# Shaping an antibody interface against a MoaD/ThiS family protein

The target is a MoaD/ThiS family protein from Gammaproteobacteria, one of a group of small sulfur carriers with a ubiquitin-like fold. Its binding site spans several strands, the loops around them and a short stretch of helix.

Target sequence: MNDLSAASETREVGINLFGGFRQFRKESTLSVNMESTFTVADLRRKVAGVFADDQEALSLLKASAFATDTRVLDETETVPTDVALALLPPVCGG

Starting antibody Fv: VH: EVQLVESGGGVVQPGRSLRLSCAASEFSKGYLFSHWVRQAPGKGLEWVALIFRDGSIKYYADSVKGRFTISRDNSKNTLYLQMNSLRAEDTAVYYCARDRFIKNGPPNGMDVWGQGTTVTVSS VL: EIVMTQSPAFMSATPGDKVNISCKASQDIVDVINWYQQKPGEAAIFIIQEADILHPGISPRFSGSGYGTDFTLTINNIESEDAAYYFCLQVFDYLLTFGGGTKVEIK

Backbone model:
């Protein structure tokens, strides 16, 4: 009954939404709870859960990159902790 | 507060090249994109190009695509615009600008602007 | 390309007036529009973020509103130092576009 360790193992992760993602969310940022260590692929799956009812958003997410303020992140790499994150869609078709 | 200072402007003949520089007063600030924007005499503003901080993403306005190249040197904290095949319609004041990117804050475009450098293309 | 249509191109105001400047986007851009002030011979300064968020250090006489395609910058109790060009910028798409600008003169 006294297992409190699991609650301390997650962190809130904020993601700044760019471009077309603003069509699907009123706010410019999205927050999700993640394990202390996770990959970009893990983060993408979590964000996909937030957009689960919106096929247009899921398609955009699939085509989009996650980045810090210094670089675009690879799908398999561990996301750096305590950094600002951006979700960068591709350029909208002309 | 970061300050941006452009240089490299001048008077050149059509067809020639110029390279603009934009030096930032501080290293490694919270931003994602650097931009070039221009304003022709008596006209409104025109966005020219952007570059992501690691150089992996670049976009250009159609009016300059193929002639201008944006680049950066992070070791010198400097943004560049290589302008080739200059035309009279490229005459403008050129500004560099940065967005602001704050952890869990809204992204904003073109938060900090330089004072501009003047390019005049005339025969 | 997202076209930003700004109006009026020019207006003259008397100190104390309330002034409204309009930008209309060619497509839905949600609230992803910024407003700037540019005085002659100077770089533009940021005044309104995301349609309605006042930038730090900017007079609360400035405000913004709108959503979707229709946006307004409002200047309350206009003062002589507010004489400037004002323009909007959509930052919804990476191919950024500006409105044509509004020259505001104070009598």
């Amino acid at each position: 009954m006294n297992d409190l360790s699991a609650a301390s193992e997650t962190r809130e992760v904020g993601i700044n939404l760019f471009g077309g993602f603003r069509q699907f969310r009123k706010e410019s940022t999205l927050s999700v709870n993640m394990e202390s260590t996770f990959t970009v692929a893990d983060l993408r799956r979590k964000v996909a859960g937030v957009f689960a009812d919106d096929q247009e958003a899921l398609s955009l997410l699939k085509a989009s990159a996650f980045a810090t303020d210094t670089r675009v992140l690879d799908e398999t790499e561990t996301v750096p902790t305590d950094v600002a994150l951006a979700l960068l869609p591709p350029v909208c078709g002309g | 507060e970061v300050q941006l200072v452009e240089s490299g402007g001048g008077v050149v003949q059509p067809g020639r090249s110029l390279r603009l520089s934009c030096a930032a007063s501080e290293f490694s600030k919270g931003y994602l994109f650097s931009h070039w924007v221009r304003q022709a005499p008596g006209k409104g503003l025109e966005w020219v190009a952007l570059i992501f901080r690691d150089g992996s993403i670049k976009y250009y306005a159609d009016s300059v695509k193929g002639r201008f190249t944006i680049s950066r040197d992070n070791s010198k904290n400097t943004l560049y615009l290589q302008m080739n095949s200059l035309r009279a319609e490229d005459t403008a004041v050129y500004y560099c600008a940065r967005d602001r990117f704050i952890k869990n804050g809204p992204p904003n475009g073109m938060d900090v602007w330089g004072q501009g450098t003047t390019v005049t293309v005339s025969s | 390309e997202i076209v930003m249509t700004q109006s009026p191109a020019f207006m003259s105001a008397t100190p104390g007036d309330k002034v409204n400047i309009s930008c209309k986007a060619s497509q839905d851009i949600v609230d992803v529009i910024n407003w700037y002030q540019q005085k002659p011979g100077e770089a533009a300064i940021f005044i309104i973020q995301e349609a309605d968020i006042l930038h730090p250090g900017i007079s609360p006489r400035f405000s913004g509103s709108g959503y979707g395609t229709d946006f307004t910058l409002t200047i309350n109790n206009i003062e002589s130092e507010d004489a400037a060009y004002y323009f909007c910028l959509q930052v919804f798409d990476y191919l950024l576009t500006f409105g044509g600008g509004t020259k505001v003169e104070i009598k």

Numbering is sequential along each chain and follows no antibody scheme. Antibody residues are always marked heavy or light, and unmarked residues belong to the target. The site combines nonpolar residues, including F18, A84, A86, L88 and V91, with charged ones such as R22, D69 and D82.

Each mutant is made from the current lead, the best design so far, and compared with it. All structures and changes in binding are computed, and none has been checked by measurement.

## Mutant 1: heavy D99→Q + heavy K103→L

Given these two CDR-H3 swaps, the mutant is expected to bind less well than the current lead. Heavy K103 forms a salt bridge with target D82 and rests against A84, whereas leucine keeps only the A84 contact. Heavy position 99 hardly reaches the target in either form. The lost charge pair may explain the decline, though the swaps are not tested separately. Neither is kept.

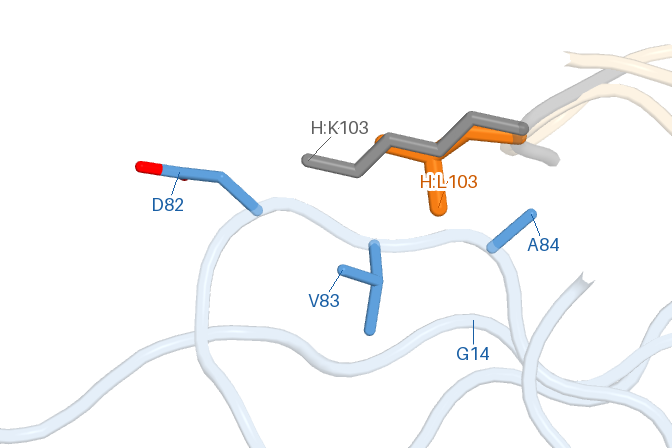
Heavy K103→L beside target G14, D82, V83 and A84, with the old side chain gray, the new one orange and target residues blue. Here and below, any dashes link polar atoms that lie close in one sampled model; the description keeps to bonds found in a majority of the models.

## Mutant 2: heavy Y31→N + light D31→A

The binder with this pair is predicted to underperform the current lead. In CDR-L1, light D31 pairs with R22 on the target helix, a bond that alanine's methyl group cannot make. Heavy position 31 only grazes D69 before and after, but the salt bridge from heavy R53 to D69 also disappears. Either loss could matter, and both swaps are dropped.

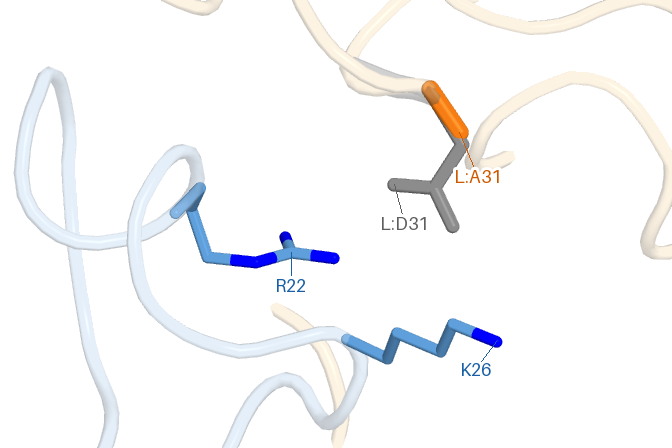
Light D31→A beside target R22 and K26.

## Mutant 3: heavy I57→L + light F92→L

These two leucine swaps leave predicted affinity about level. In CDR-L3, light F92 lies against G19, G20 and Q23. Leucine trades G20 for R22 and adds a backbone hydrogen bond with G19, suggesting that a ring is dispensable here. Heavy position 57 stays at the margin, near L88. The current lead stands.

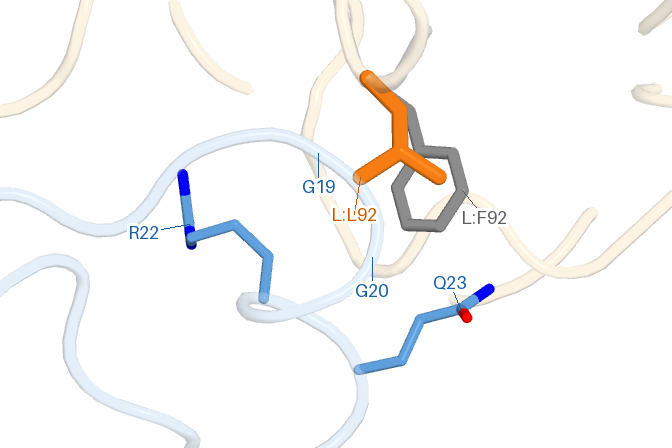
Light F92→L beside target G19, G20, R22 and Q23.

## Mutant 4: heavy L32→I + heavy G105→Q

In short, the prediction for this pair is better binding. Heavy L32 in CDR-H1 sits against F18 and D69, which isoleucine only brushes. In CDR-H3, glutamine gives up the backbone hydrogen bond from heavy G105 to N16. Heavy D54 gains a backbone hydrogen bond with T70, but contacts at the swapped positions do not explain the improvement. Both swaps enter the current lead.

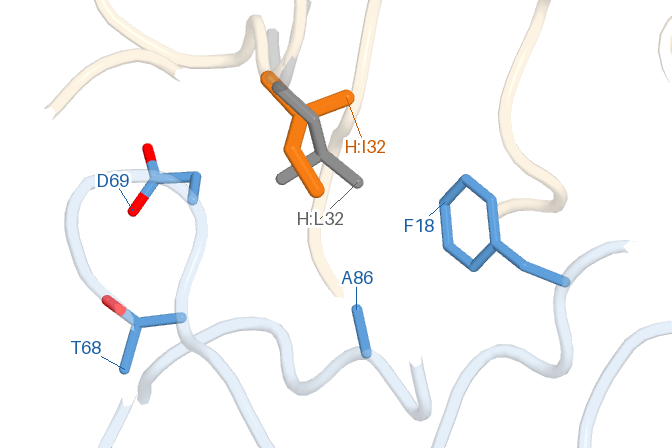
Heavy L32→I beside target F18, T68, D69 and A86.

## Mutant 5: heavy Y59→M + heavy P107→S

It seems from the modelling that this mutant binds more strongly than the current lead. Methionine preserves the contact of heavy Y59 with V91, while serine touches N16 and F18 more lightly than proline does. Meanwhile heavy F52 and heavy I57 settle against L88. A closer fit of CDR-H2 to this nonpolar patch is a plausible cause, although neither swap can be credited alone. Both are carried forward.

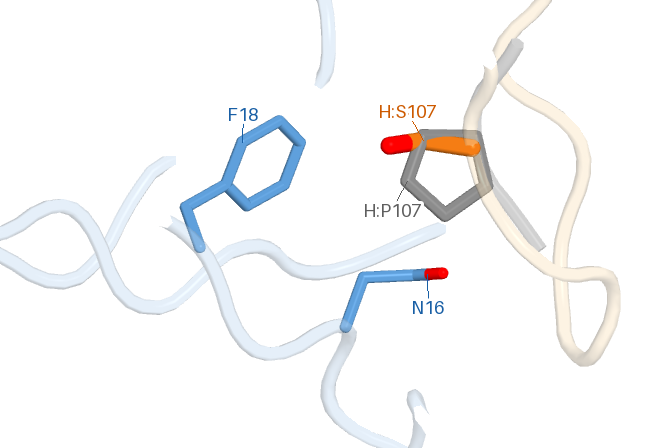
Heavy P107→S beside target N16 and F18.

## Mutant 6: heavy Y31→R + light Y94→A

Given these swaps, binding is expected to fall far short of the current lead. Light Y94 in CDR-L3 lies against P89 and V91 and hydrogen-bonds to the P89 backbone. Alanine retains only V91. The new arginine scarcely reaches D69 despite their opposite charges, and heavy R53 loses its salt bridge there. Damage at both sites may contribute, and the pair is discarded.

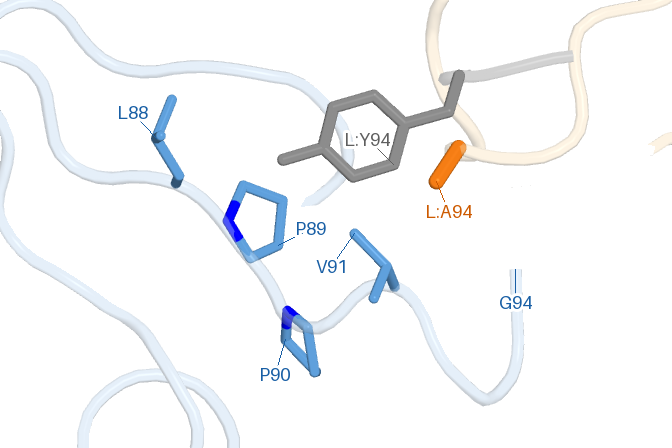
Light Y94→A beside target L88, P89, P90 and V91.

## Mutant 7: heavy F101→L

The binder with heavy F101→L is predicted to underperform the current lead. This CDR-H3 phenylalanine spans N16, F18, D69, A84, L85 and A86. Leucine reaches all but L85, and probably covers the surface less fully than a flat ring does. Phenylalanine stays.

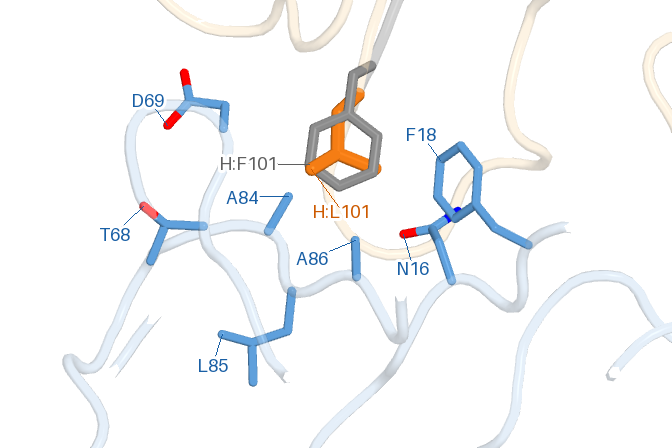
Heavy F101→L among target N16, F18, D69, A84, L85 and A86.

## Mutant 8: heavy F101→S

Heavy F101→S brings a large loss of predicted affinity. Small, polar serine makes no lasting contact with the surface that the ring covers, and nearby heavy K103 lets go of D82 and A84. The ring therefore appears both to bury nonpolar surface and to steady its loop. The swap is rejected.

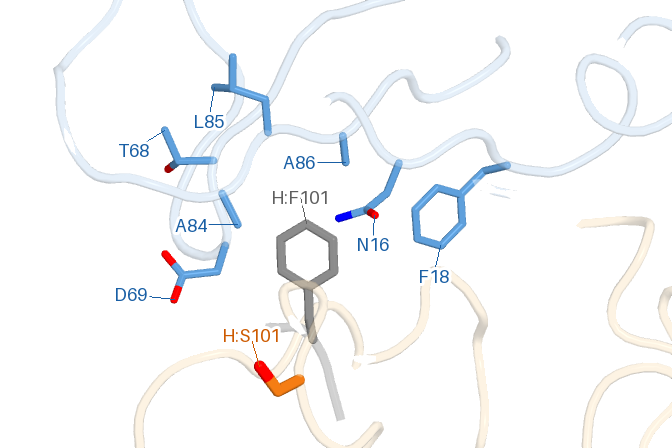
Heavy F101→S among target N16, F18, D69, A84, L85 and A86.

## Mutant 9: heavy P106→V + light D31→N

The forecast for this pair, in brief, is little change in binding. Valine rests against N16, which heavy P106 only skims. Asparagine replaces the salt bridge from light D31 to R22 with a hydrogen bond. Set beside mutant 2, this suggests that a neutral polar partner can serve R22, though the valine may mask a cost. Neither swap is adopted.

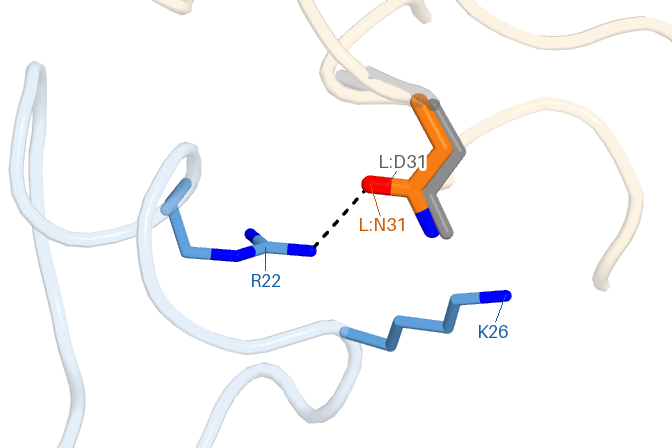
Light D31→N beside target R22 and K26.

## Mutant 10: heavy S56→P + heavy F101→Y

This mutant appears, by computation, to bind far less strongly than the current lead. Its position on the target cannot be modelled reliably, so there are no new contacts to interpret. Proline could distort CDR-H2, where heavy S56 grazes V72, or the tyrosine hydroxyl could fit poorly near A84 and A86. Both ideas are conjecture, and the current lead stands.

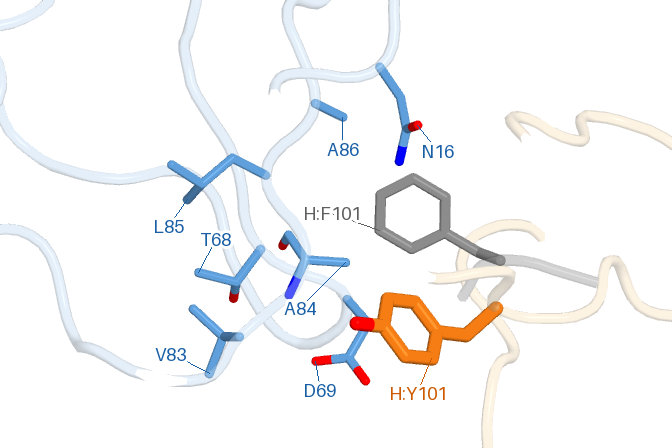
Heavy F101→Y with target N16, D69, V83, A84, L85 and A86.

## Mutant 11: heavy I32→L

Given heavy I32→L, the mutant is expected to bind about as well as the current lead. Restoring leucine keeps the F18 contact that isoleucine now makes and adds D69, with no evident benefit. Since either isomer serves here, heavy G105→Q becomes the likelier source of the gain in mutant 4, although the background has since changed. Isoleucine remains.

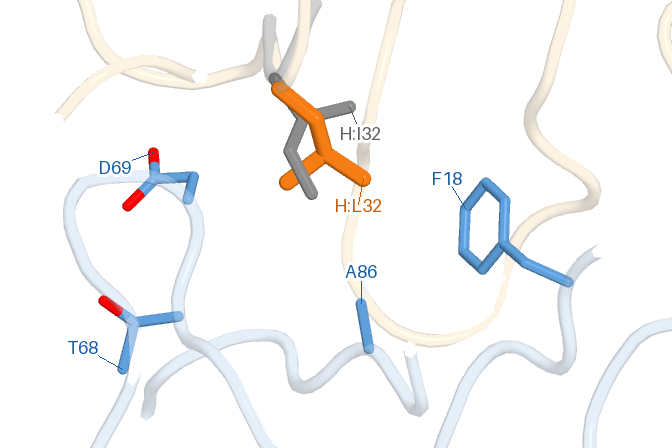
Heavy I32→L beside target F18, T68, D69 and A86.

## Mutant 12: heavy K103→F + heavy Q105→T

The binder with these swaps trails the current lead in predicted binding. Phenylalanine touches G14 and A84 but forfeits the lysine's contacts with D82 and V83, including the salt bridge. Threonine loses the glutamine's faint contacts with N16 and T29. As in mutant 1, a nonpolar residue at heavy 103 accompanies a decline, but a second swap again clouds the cause. Neither is kept.

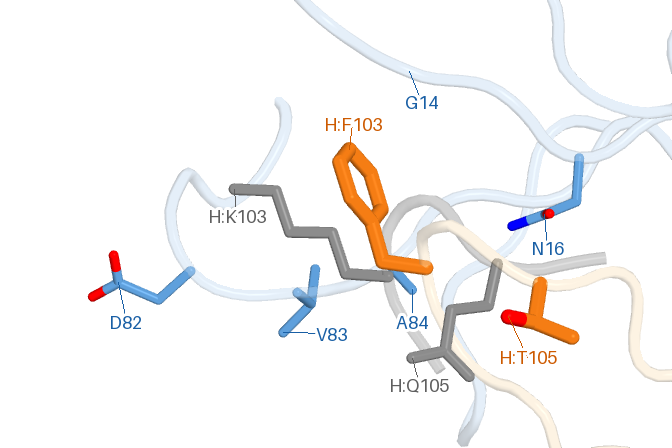
Heavy K103→F + heavy Q105→T beside target G14, N16, D82, V83 and A84.

## Mutant 13: heavy F101→I

Heavy F101→I lowers predicted affinity. Isoleucine holds N16, F18, D69 and A84 but misses the strand residues L85 and A86. Together with the leucine result, this suggests that the patch calls for reach and shape as well as hydrophobicity. Phenylalanine is retained.

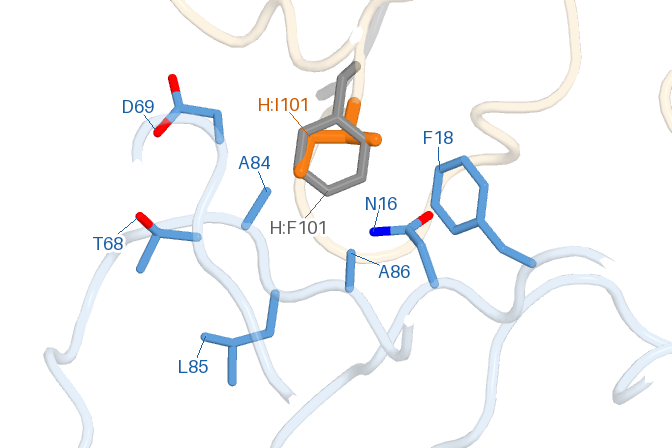
Heavy F101→I among target N16, F18, D69, A84, L85 and A86.

## Mutant 14: heavy D54→S + light D31→Y

Put briefly, this pair is predicted to leave binding about the same. Tyrosine exchanges the R22 salt bridge for hydrogen bonds to the backbone of R22, R25 and S28, and leans on R22 and K26. Serine loses the hydrogen bond from heavy D54 to V72. Elsewhere, CDR-H2 loosens from L88 and heavy K103 loses its salt bridge. Gains and losses may cancel, and the current lead is unchanged.

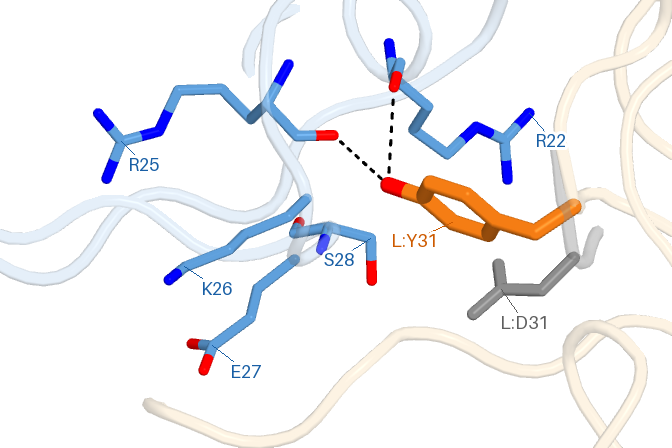
Light D31→Y beside target R22, R25, K26, E27 and S28.

## Mutant 15: heavy F52→M

It seems from the prediction that heavy F52→M strengthens binding over the current lead. The CDR-H2 phenylalanine contacts A67, D69, R71, V72 and L88. Methionine keeps R71, V72 and L88, while heavy I32 now meets D69. A flexible nonpolar chain may fit this junction of loop and strand more comfortably than a rigid ring, though the contacts alone do not establish why. The swap joins the current lead.

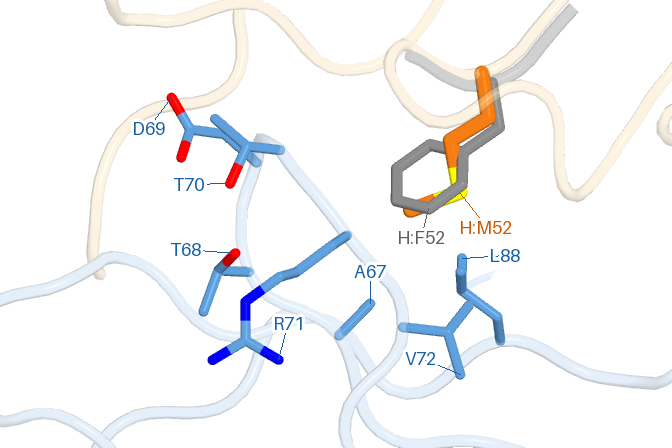
Heavy F52→M beside target A67, D69, R71, V72 and L88.

## Mutant 16: heavy M59→Y + heavy F101→L

Given these swaps, the mutant is expected to bind more weakly than the current lead. Tyrosine touches V91 as methionine does, and leucine here reaches the same residues as phenylalanine, although heavy S107 slips from F18. The contacts explain little, but the leucine swap is unfavorable alone in mutant 7 and is the likelier cause. Both swaps are dropped.

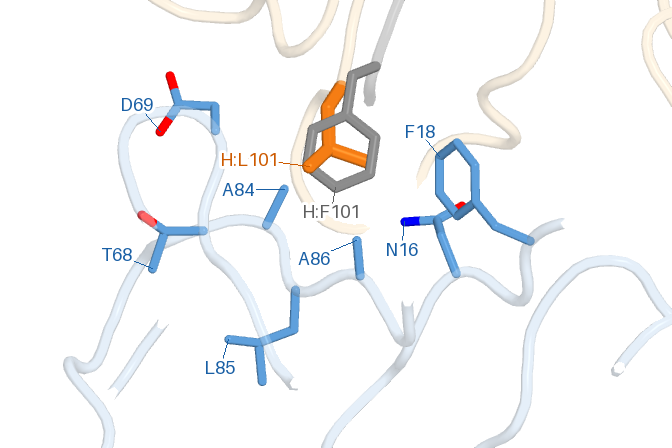
Heavy F101→L among target N16, F18, D69, A84, L85 and A86.

## Mutant 17: light V32→L + light Y94→N

The binder with this pair is predicted to underperform the current lead. Leucine keeps the valine's contact with R22 and adds G19. Asparagine stays against V91 but loses both the packing and the hydrogen bond at P89, presumably because it is too short to stand in for tyrosine. New CDR-H3 contacts with N16 and S28 apparently do not compensate, and neither swap is kept.

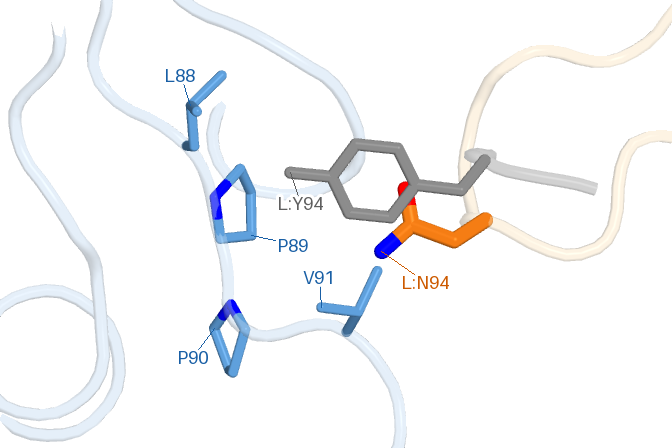
Light Y94→N beside target L88, P89, P90 and V91.

## Mutant 18: heavy F101→W + light Y94→A

In short, the prediction for this pair is much worse binding. Tryptophan covers most of the phenylalanine's patch and hydrogen-bonds to N16, but loses F18. Alanine releases P89 and only brushes V91. Light Y94→A also accompanies the large decline in mutant 6, so the tryptophan's own effect is uncertain. The pair is discarded.

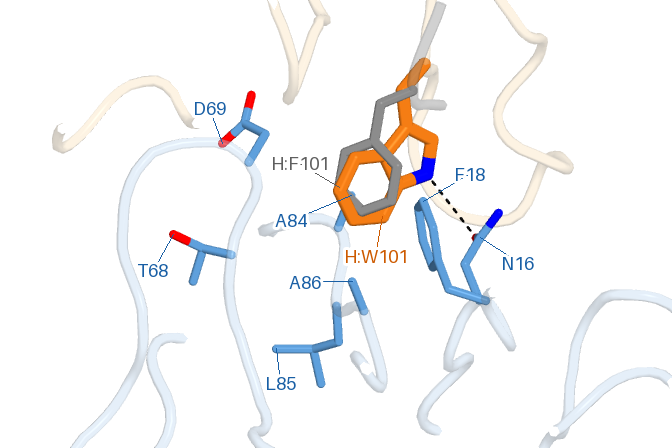
Heavy F101→W among target N16, F18, D69, A84, L85 and A86.

## The resulting design

The best design overall is mutant 15, which is predicted to bind far better than the starting antibody and has a confidently modelled interface. It carries heavy L32→I + heavy F52→M + heavy Y59→M + heavy G105→Q + heavy P107→S, with the light chain unchanged.

Final sequence: VH: EVQLVESGGGVVQPGRSLRLSCAASEFSKGYIFSHWVRQAPGKGLEWVALIMRDGSIKMYADSVKGRFTISRDNSKNTLYLQMNSLRAEDTAVYYCARDRFIKNQPSNGMDVWGQGTTVTVSS VL: EIVMTQSPAFMSATPGDKVNISCKASQDIVDVINWYQQKPGEAAIFIIQEADILHPGISPRFSGSGYGTDFTLTINNIESEDAAYYFCLQVFDYLLTFGGGTKVEIK

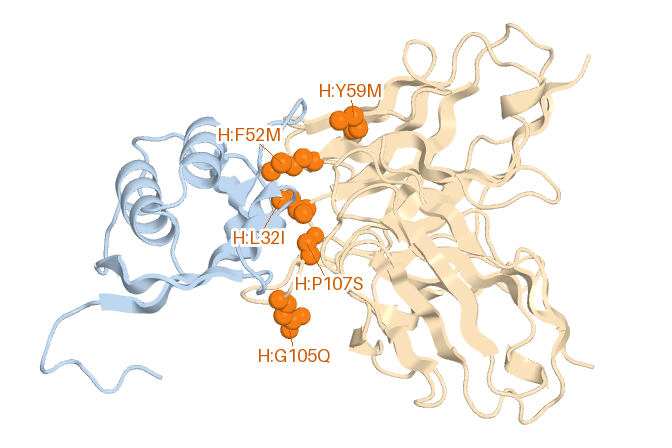
The final complex, with the target pale blue, the binder pale orange and side chains that differ from the start as orange spheres.

## What this target wants from a binder

The predictions favor two aromatic anchors. The clearest is phenylalanine at heavy 101, spread over N16, F18 and A84 to A86. Aliphatic replacements reduce predicted binding, serine reduces it greatly, and the other aromatics appear only in unfavorable pairs. The second is tyrosine at light 94, which reaches the P89 backbone while covering P89 and V91. Every mutant that shortens it fares worse, though each carries another swap.

Near V72, L88 and V91, the predictions favor flexible nonpolar side chains: methionine at heavy 52 and, less certainly, at heavy 59. Glutamine at heavy 105 and serine at heavy 107 arrive in favorable pairs, while heavy 32 accepts leucine or isoleucine.

At the charged parts of the site, they favor a residue at light 31 that can bond to R22, arginine at heavy 53 facing D69, and lysine at heavy 103, although its salt bridge to D82 is absent from the final model. The changes to avoid are shrinking either anchor and, more tentatively, replacing heavy Y31 or placing purely nonpolar residues at light 31 or heavy 103.